Side-chain changes in a minibinder against a Herpetosiphon barstar domain protein

The target was a barstar (barnase inhibitor) domain-containing protein from Herpetosiphon.

Target sequence: MKLNNLARDPAQSGLYRVQASHIGRLLMGVQHHQLQIIELDGREISSKADLLHACAQALQFPSYVDHNWDALEEALNDLSWLETTGLIIIFYEADQLCRHDHGAWQIFCEIAQSCVEQWRSRGYVWSIWFSGLEYSQPELLDLAEVLDEPNLQA

Starting binder sequence: GLEELISQLRELKGLDFDEKKERLKEIVEESKEKVENPGGVSQSAFILEKILQLLYDGIMANKSLSEEEKYKKILSYISEFLDDYDENQ

Predicted starting complex, target first:
Amino acid sequence: MKLNNLARDPAQSGLYRVQASHIGRLLMGVQHHQLQIIELDGREISSKADLLHACAQALQFPSYVDHNWDALEEALNDLSWLETTGLIIIFYEADQLCRHDHGAWQIFCEIAQSCVEQWRSRGYVWSIWFSGLEYSQPELLDLAEVLDEPNLQA
Amino acid sequence: GLEELISQLRELKGLDFDEKKERLKEIVEESKEKVENPGGVSQSAFILEKILQLLYDGIMANKSLSEEEKYKKILSYISEFLDDYDENQ
């Protein structure tokens, strides 16, 4: 997979693992007009409530969006208040949520995967890059393993 | 803002390698301060400042590279970015 396709090809959208040390290189390589980069700081996210609050803040949810799973899913599939044609969420230190509230982690991943599929069908890039999961979620694809980017293998 | 950071990165091209290393360190330190105290910067400038910090810190943490290899790699990525930025102006 070419690095530029992460920014331009909705078929390459997905939930990925990423090594924290690779994020800067990857973001610099996918810098493209109209792609929005959103950061979630997993050091502050260890529960459902933390996650819902962090998403509302980072994605600028309107104040009428309730803090519950159904409202999160609706908001992530709307995003009309953002002026963007593509989205990459960088979820730092994601292992904290995964370990401390595994139920919330599973529900979030199900919602996120549904969002990937719905935005893909609309022709938009929508992906999440999780760092901090190297040992806890080995089943997620690692960007370094799927990209044709030899400098990440050093 | 954004054009100021782009101008700082462009001036690296006119420096020798030792000067590039020292100037890059200064630019990264300034970017770190702007990311921590972002008042008055545009969102696009803030994002590029953050990406520069992530690039630098990520490569500097690579224990399998020498110090010179680290700086050459960072400078190469910055040069690629500037070429793409200039093409899309």

All structures and binding effects described here were predicted, and experiments might show something different.

The first step made two changes in helix 3 of the starting binder, Ile47→Arg and Leu54→Ala. Ile47 had grazed the target's Gln31, and Leu54 had lightly touched its Ile23, Gly24, Leu27 and Tyr92. So changed, the binder was predicted to bind far less readily, and the starting design remained the parent, the best design so far. The variant could not be placed reliably on the target, and neither change could be blamed alone.

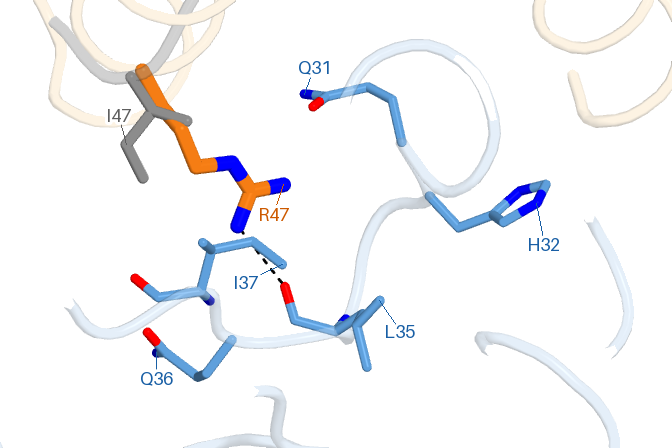
Ile47→Arg is shown with the old side chain in gray, the new one in orange, and target residues Gln31, His32, Leu35, Gln36 and Ile37 in blue. Each close-up shows one of several predicted models, with close polar atoms joined by dashes; a bond that most other predictions lack is treated as absent in the text.

The second step combined Asn62→Ile, at a loop position with no lasting target contact, with Lys73→Ser in helix 4, where the lysine had hydrogen-bonded to the target's Asn151. The pair seemed to leave predicted affinity lower and was dropped. The binder sat differently, with Ile62 against the target's Leu27 and Ser73 against its Gly24. Losing a hydrogen bond while exposing a new hydrophobic side chain may have encouraged this poorer arrangement.

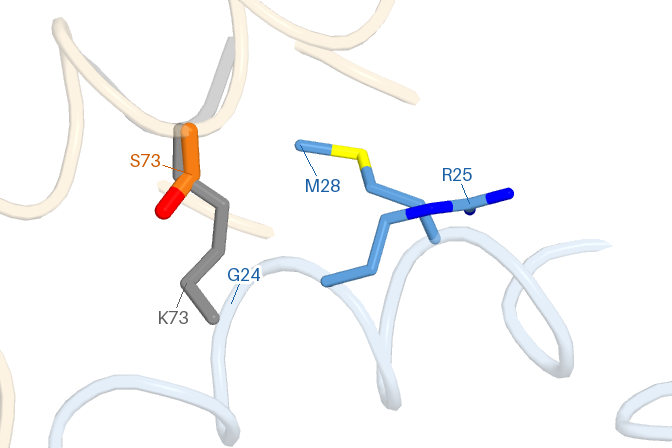
Lys73→Ser is shown near target Gly24, Arg25 and Met28, with the old binder laid onto the new pose.

The third step, Asn62→Leu with Ser64→Phe, replaced two polar loop residues that had made no consistent contact with the target. Evaluation suggested poorer predicted binding, and the parent was retained. No dependable bound arrangement emerged, so the contacts offered no explanation.

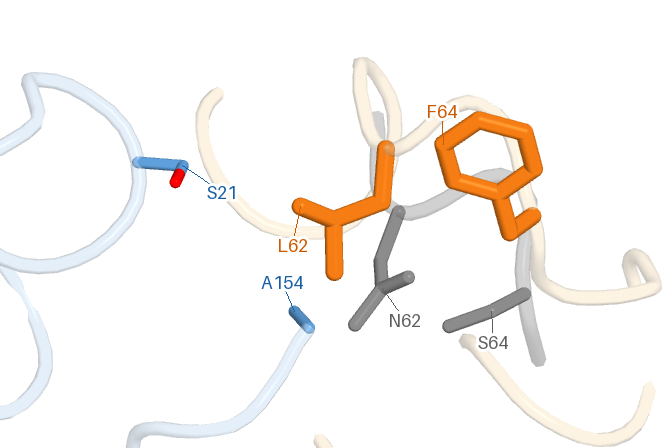
Asn62→Leu and Ser64→Phe are shown with target Ser21 and Ala154.

The fourth step paired Ile59→His in helix 3 with Tyr77→Trp in helix 4. Ile59 had brushed the target's Ser21, while Tyr77 had rested against its Arg25 and Asn151, hydrogen-bonding to the latter. The modelled interaction suffered greatly, and both changes were discarded. The variant's position on the target was uncertain. Tryptophan is larger than tyrosine and lacks its hydroxyl, which was a plausible cause, although the histidine could also have contributed.

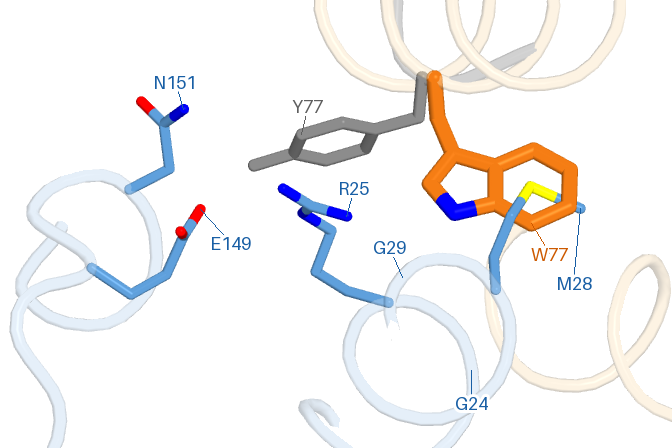
Tyr77→Trp is shown among target Gly24, Arg25, Met28, Gly29, Glu149 and Asn151, with the variant laid onto the parent's pose.

The fifth step introduced Lys50→Tyr in helix 3 and Ser64→Lys in the loop. Lys50 had formed a salt bridge with the target's Glu39, whereas Ser64 had no regular partner there. With these changes, computed affinity fell, and the parent stood. Tyr50 still lay against Glu39, and Lys64 just reached the target's Ala154. A neutral ring cannot pair its charge with a carboxylate as lysine does, so the missing salt bridge was the likelier cause.

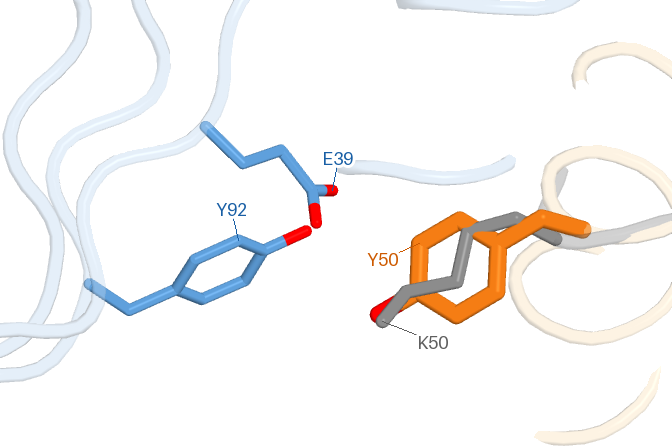
Lys50→Tyr is shown beside target Glu39 and Tyr92.

The sixth step made Leu55→Val in helix 3 together with Tyr77→Phe. Leu55 had lain over Gly24 and Arg25 in a target helix, and Tyr77 had engaged the same arginine and the target's Asn151. The binder was now expected to bind much less readily, and neither change was kept. No convincing complex was obtained. The shorter valine may have failed to fill the space over the glycine, and phenylalanine lacked tyrosine's hydrogen-bonding group, but these effects could not be separated.

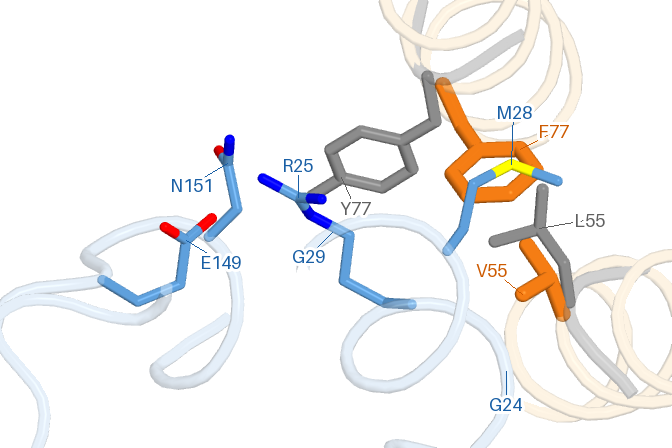
Tyr77→Phe and Leu55→Val are shown with target Gly24, Arg25, Met28, Gly29, Glu149 and Asn151, the variant superimposed on the parent's pose.

The seventh step combined Leu9→Phe in helix 1 with Ile59→Val. Leu9 had no persistent target contact, and Ile59 only a faint one with the target's Ser21. The pair appeared to leave predicted affinity higher, and this variant became the parent. Neither new residue touched the target consistently, so the contacts did not explain the gain. Altered packing within the binder was one possibility.

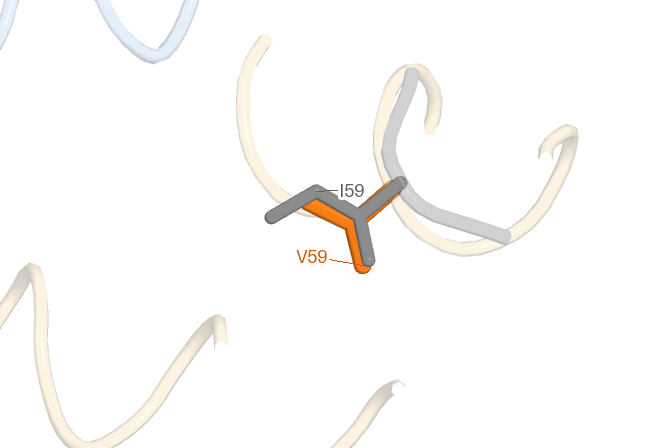
Ile59→Val is shown with no target residue close enough to be drawn.

The eighth step changed only Ile47→Gln, where the isoleucine had made glancing contact with the target's Gln31. The calculation suggested essentially unchanged binding, and the parent kept its isoleucine. Gln47 hydrogen-bonded to Gln31 and leaned on the target's Ile37. In this setting, the bond may only have repaid the cost of withdrawing an amide from water.

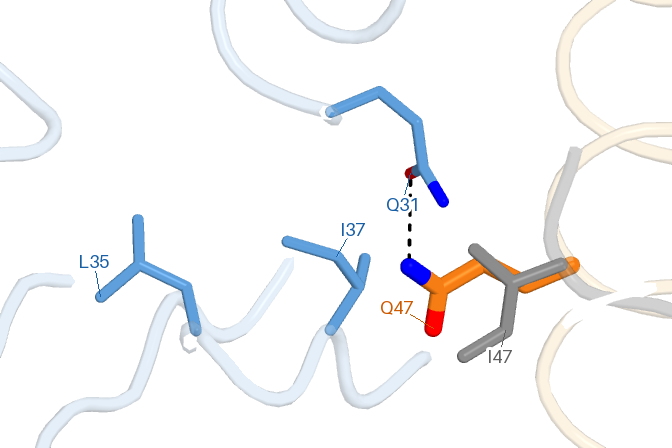
Ile47→Gln is shown with target Gln31, Leu35 and Ile37.

The ninth step made Tyr77→Leu alone, replacing the ring that had met the target's Arg25 and hydrogen-bonded to its Asn151. The predicted interaction suffered severely, and the change was rejected. The variant had no well-defined position on the target. Here the loss could be assigned to position 77, probably because leucine offered neither a flat aromatic face for the arginine nor a polar tip for hydrogen bonding.

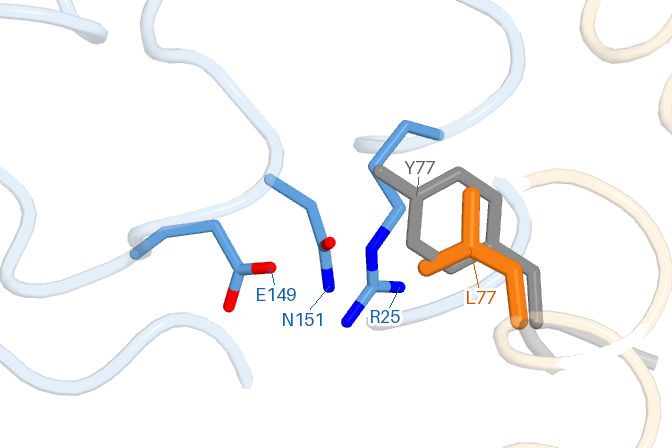
Tyr77→Leu is shown with target Arg25, Glu149 and Asn151.

The tenth step made two changes that preserved charge, Lys50→Arg and, in helix 4, Asp84→Glu. Lys50 had been salt-bridged to the target's Glu39, and Asp84 had rested on its His32. With both introduced, modelled affinity rose, and the variant became the parent. Arg50 kept the bridge to Glu39, while Glu84 stayed against His32 and formed a new salt bridge with the target's Arg8. The binder's Leu55 also gained contact with the target's Met28. Glutamate's extra methylene plausibly brought its charge within reach of Arg8, although neither change was tested alone.

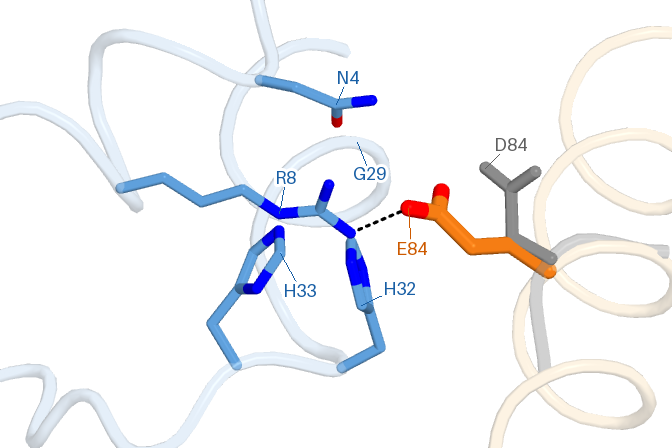
Asp84→Glu is shown with target Asn4, Arg8, Gly29, His32 and His33.

The eleventh step applied Ile47→Gln to this new parent, in which the isoleucine still only skimmed the target's Gln31. The binder was predicted to bind more readily, and the change was carried forward. Gln47 again hydrogen-bonded to Gln31 and lay against the target's Ile37, but now also bonded to the target backbone at Leu35 and Ile37. An amide can both donate and accept hydrogen bonds, and satisfying it more fully probably distinguished this result from the eighth step. The intervening changes at binder positions 50 and 84 may have adjusted the fit enough to allow this.

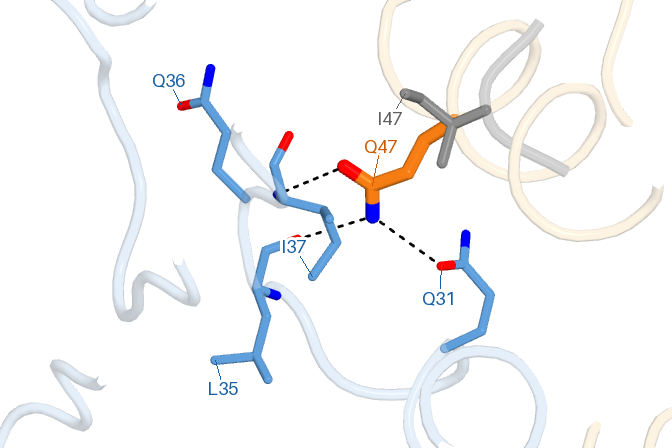
Ile47→Gln is shown with target Gln31, Leu35, Gln36 and Ile37.

The twelfth step made Lys73→Ile and Asn88→Met, both in helix 4. Lys73 by then only brushed the target's Asn151, and Asn88 had no stable target contact. Together they seemed to leave computed affinity higher, and both entered the parent. Ile73 lightly touched the target's Arg25, Asn151 and Ala154, and Met88 its Arg8 and His32. Elsewhere, the binder's Val59 settled against Arg25, its Leu65 met Ala154, and its Tyr77 hydrogen-bonded to the target's Glu149, while the salt bridge from binder Glu80 to Arg25 was lost. Since the new side chains touched so little, the benefit may have come from this wider resettling.

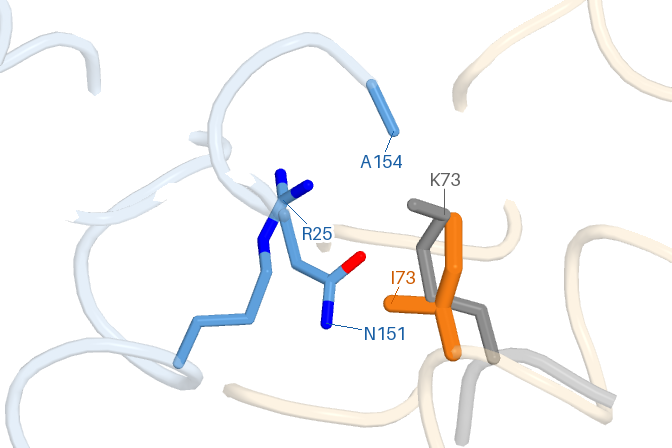
Lys73→Ile is shown with target Arg25, Asn151 and Ala154.

The thirteenth step, Phe81→Tyr, added a hydroxyl to a helix 4 ring that had sat against the target's Met28 and Gln31. Evaluation suggested about the same predicted binding, so phenylalanine stayed. Tyr81 preserved both contacts and reached the target's His32, while the binder's Gln47 traded packing against target Gln36 for Gln31. The hydroxyl gained no hydrogen bond to the target, suggesting that the shared ring did the useful work.

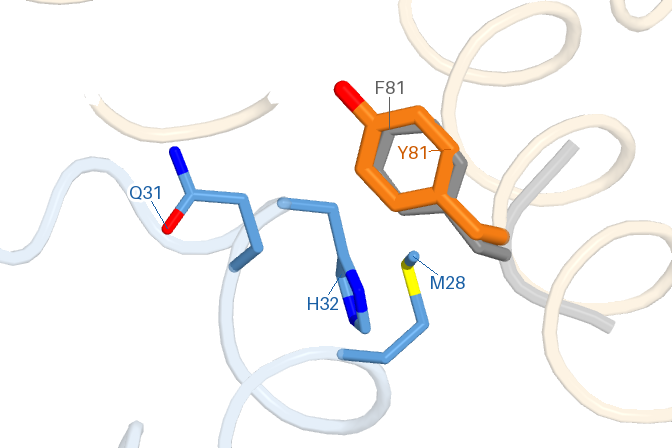
Phe81→Tyr is shown with target Met28, Gln31 and His32.

The fourteenth step made Tyr77→Trp by itself. In the parent, the tyrosine lay among the target's Arg25, Glu149 and Asn151 and hydrogen-bonded to Glu149. The computed interaction suffered heavily, and tyrosine was retained. Trp77 kept only the contact with Arg25. The binder's Gln47, Leu48 and Val59 lost their packing against target Gln36, Met28 and Arg25, respectively, although its Glu80 regained the bridge to Arg25 and its Tyr85 met target His32. The bulkier indole apparently could not reproduce the hydroxyl's bond and disturbed the fit well beyond its own site.

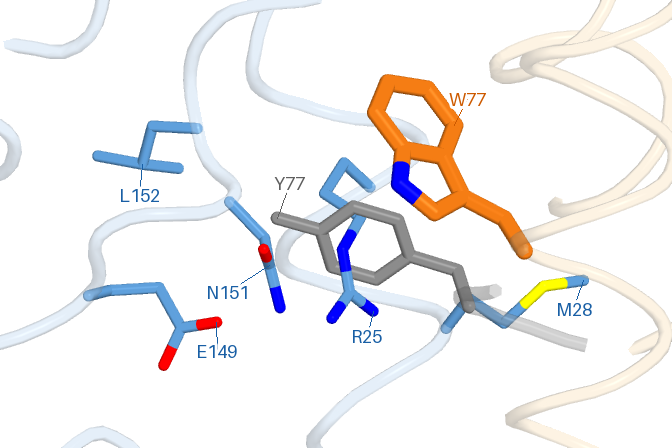
Tyr77→Trp is shown with target Arg25, Met28, Glu149, Asn151 and Leu152.

The fifteenth step combined Gln47→Arg with Val59→Ile. Gln47 had hydrogen-bonded to the target's Gln31 and nearby backbone while lying against its Gln36 and Ile37, and Val59 had rested on its Arg25. With the pair introduced, predicted affinity fell, and the parent was unchanged. Ile59 still met Arg25, but Arg47 held no lasting contact. The binder's Phe46 came against target Leu27, Ile37 and Glu39, while its Leu48 and Arg50 lost packing against target Met28 and Glu39, respectively. Loss of the amide's hydrogen bonds was the most likely cause, though a contribution from position 59 could not be excluded.

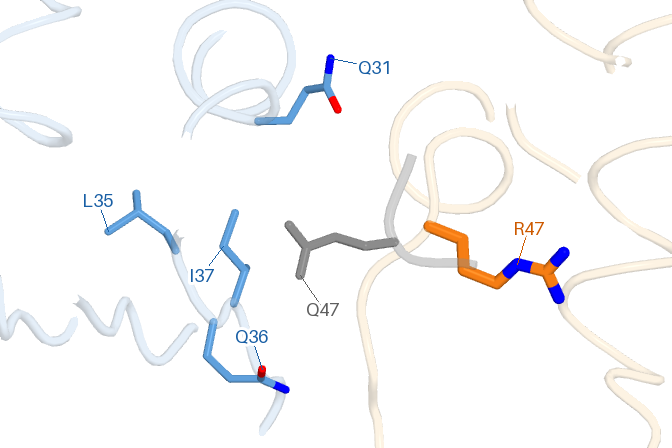
Gln47→Arg is shown with target Gln31, Leu35, Gln36 and Ile37.

The best design overall was that of the twelfth step, carrying Leu9→Phe, Ile47→Gln, Lys50→Arg, Ile59→Val, Lys73→Ile, Asp84→Glu and Asn88→Met. It was predicted to bind far better than the starting design, and its interface was modelled with confidence.

Final binder sequence: GLEELISQFRELKGLDFDEKKERLKEIVEESKEKVENPGGVSQSAFQLERILQLLYDGVMANKSLSEEEKYKIILSYISEFLDEYDEMQ

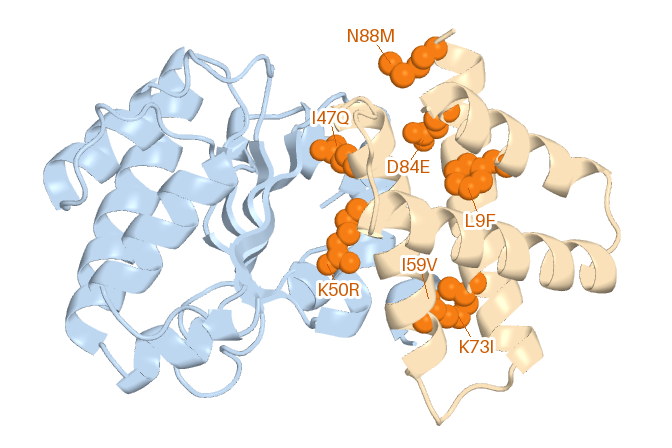
The whole final complex is shown with the target in pale blue, the binder in pale orange, and side chains that differ from the start as orange spheres.

Taken together, the predictions favored an interface carried by binder helices 3 and 4. At its center, the binder's hydrophobic Leu48, Ile51, Leu55, Val59 and Phe81 covered the target helix from Gly24 to Gln31, with tyrosine also tolerated at position 81. The clearest preference was for tyrosine at binder position 77, whose ring met target Arg25 and whose hydrogen bond went to target Glu149 or Asn151. Around this center, the predictions favored glutamine at binder position 47 when it could reach the target backbone, a positive side chain at 50 opposite target Glu39, and glutamate at 84 near target Arg8. The evidence for positions 50 and 84, like that for the nonpolar residues adopted at 9, 59, 73 and 88, came only from paired changes.

The predictions argued most firmly against leucine or tryptophan at binder position 77. Less certainly, because each came with a second change, they disfavored phenylalanine there, arginine at 47, tyrosine at 50, smaller side chains at 54 and 55, serine at 73, and hydrophobic residues at loop positions 62 and 64.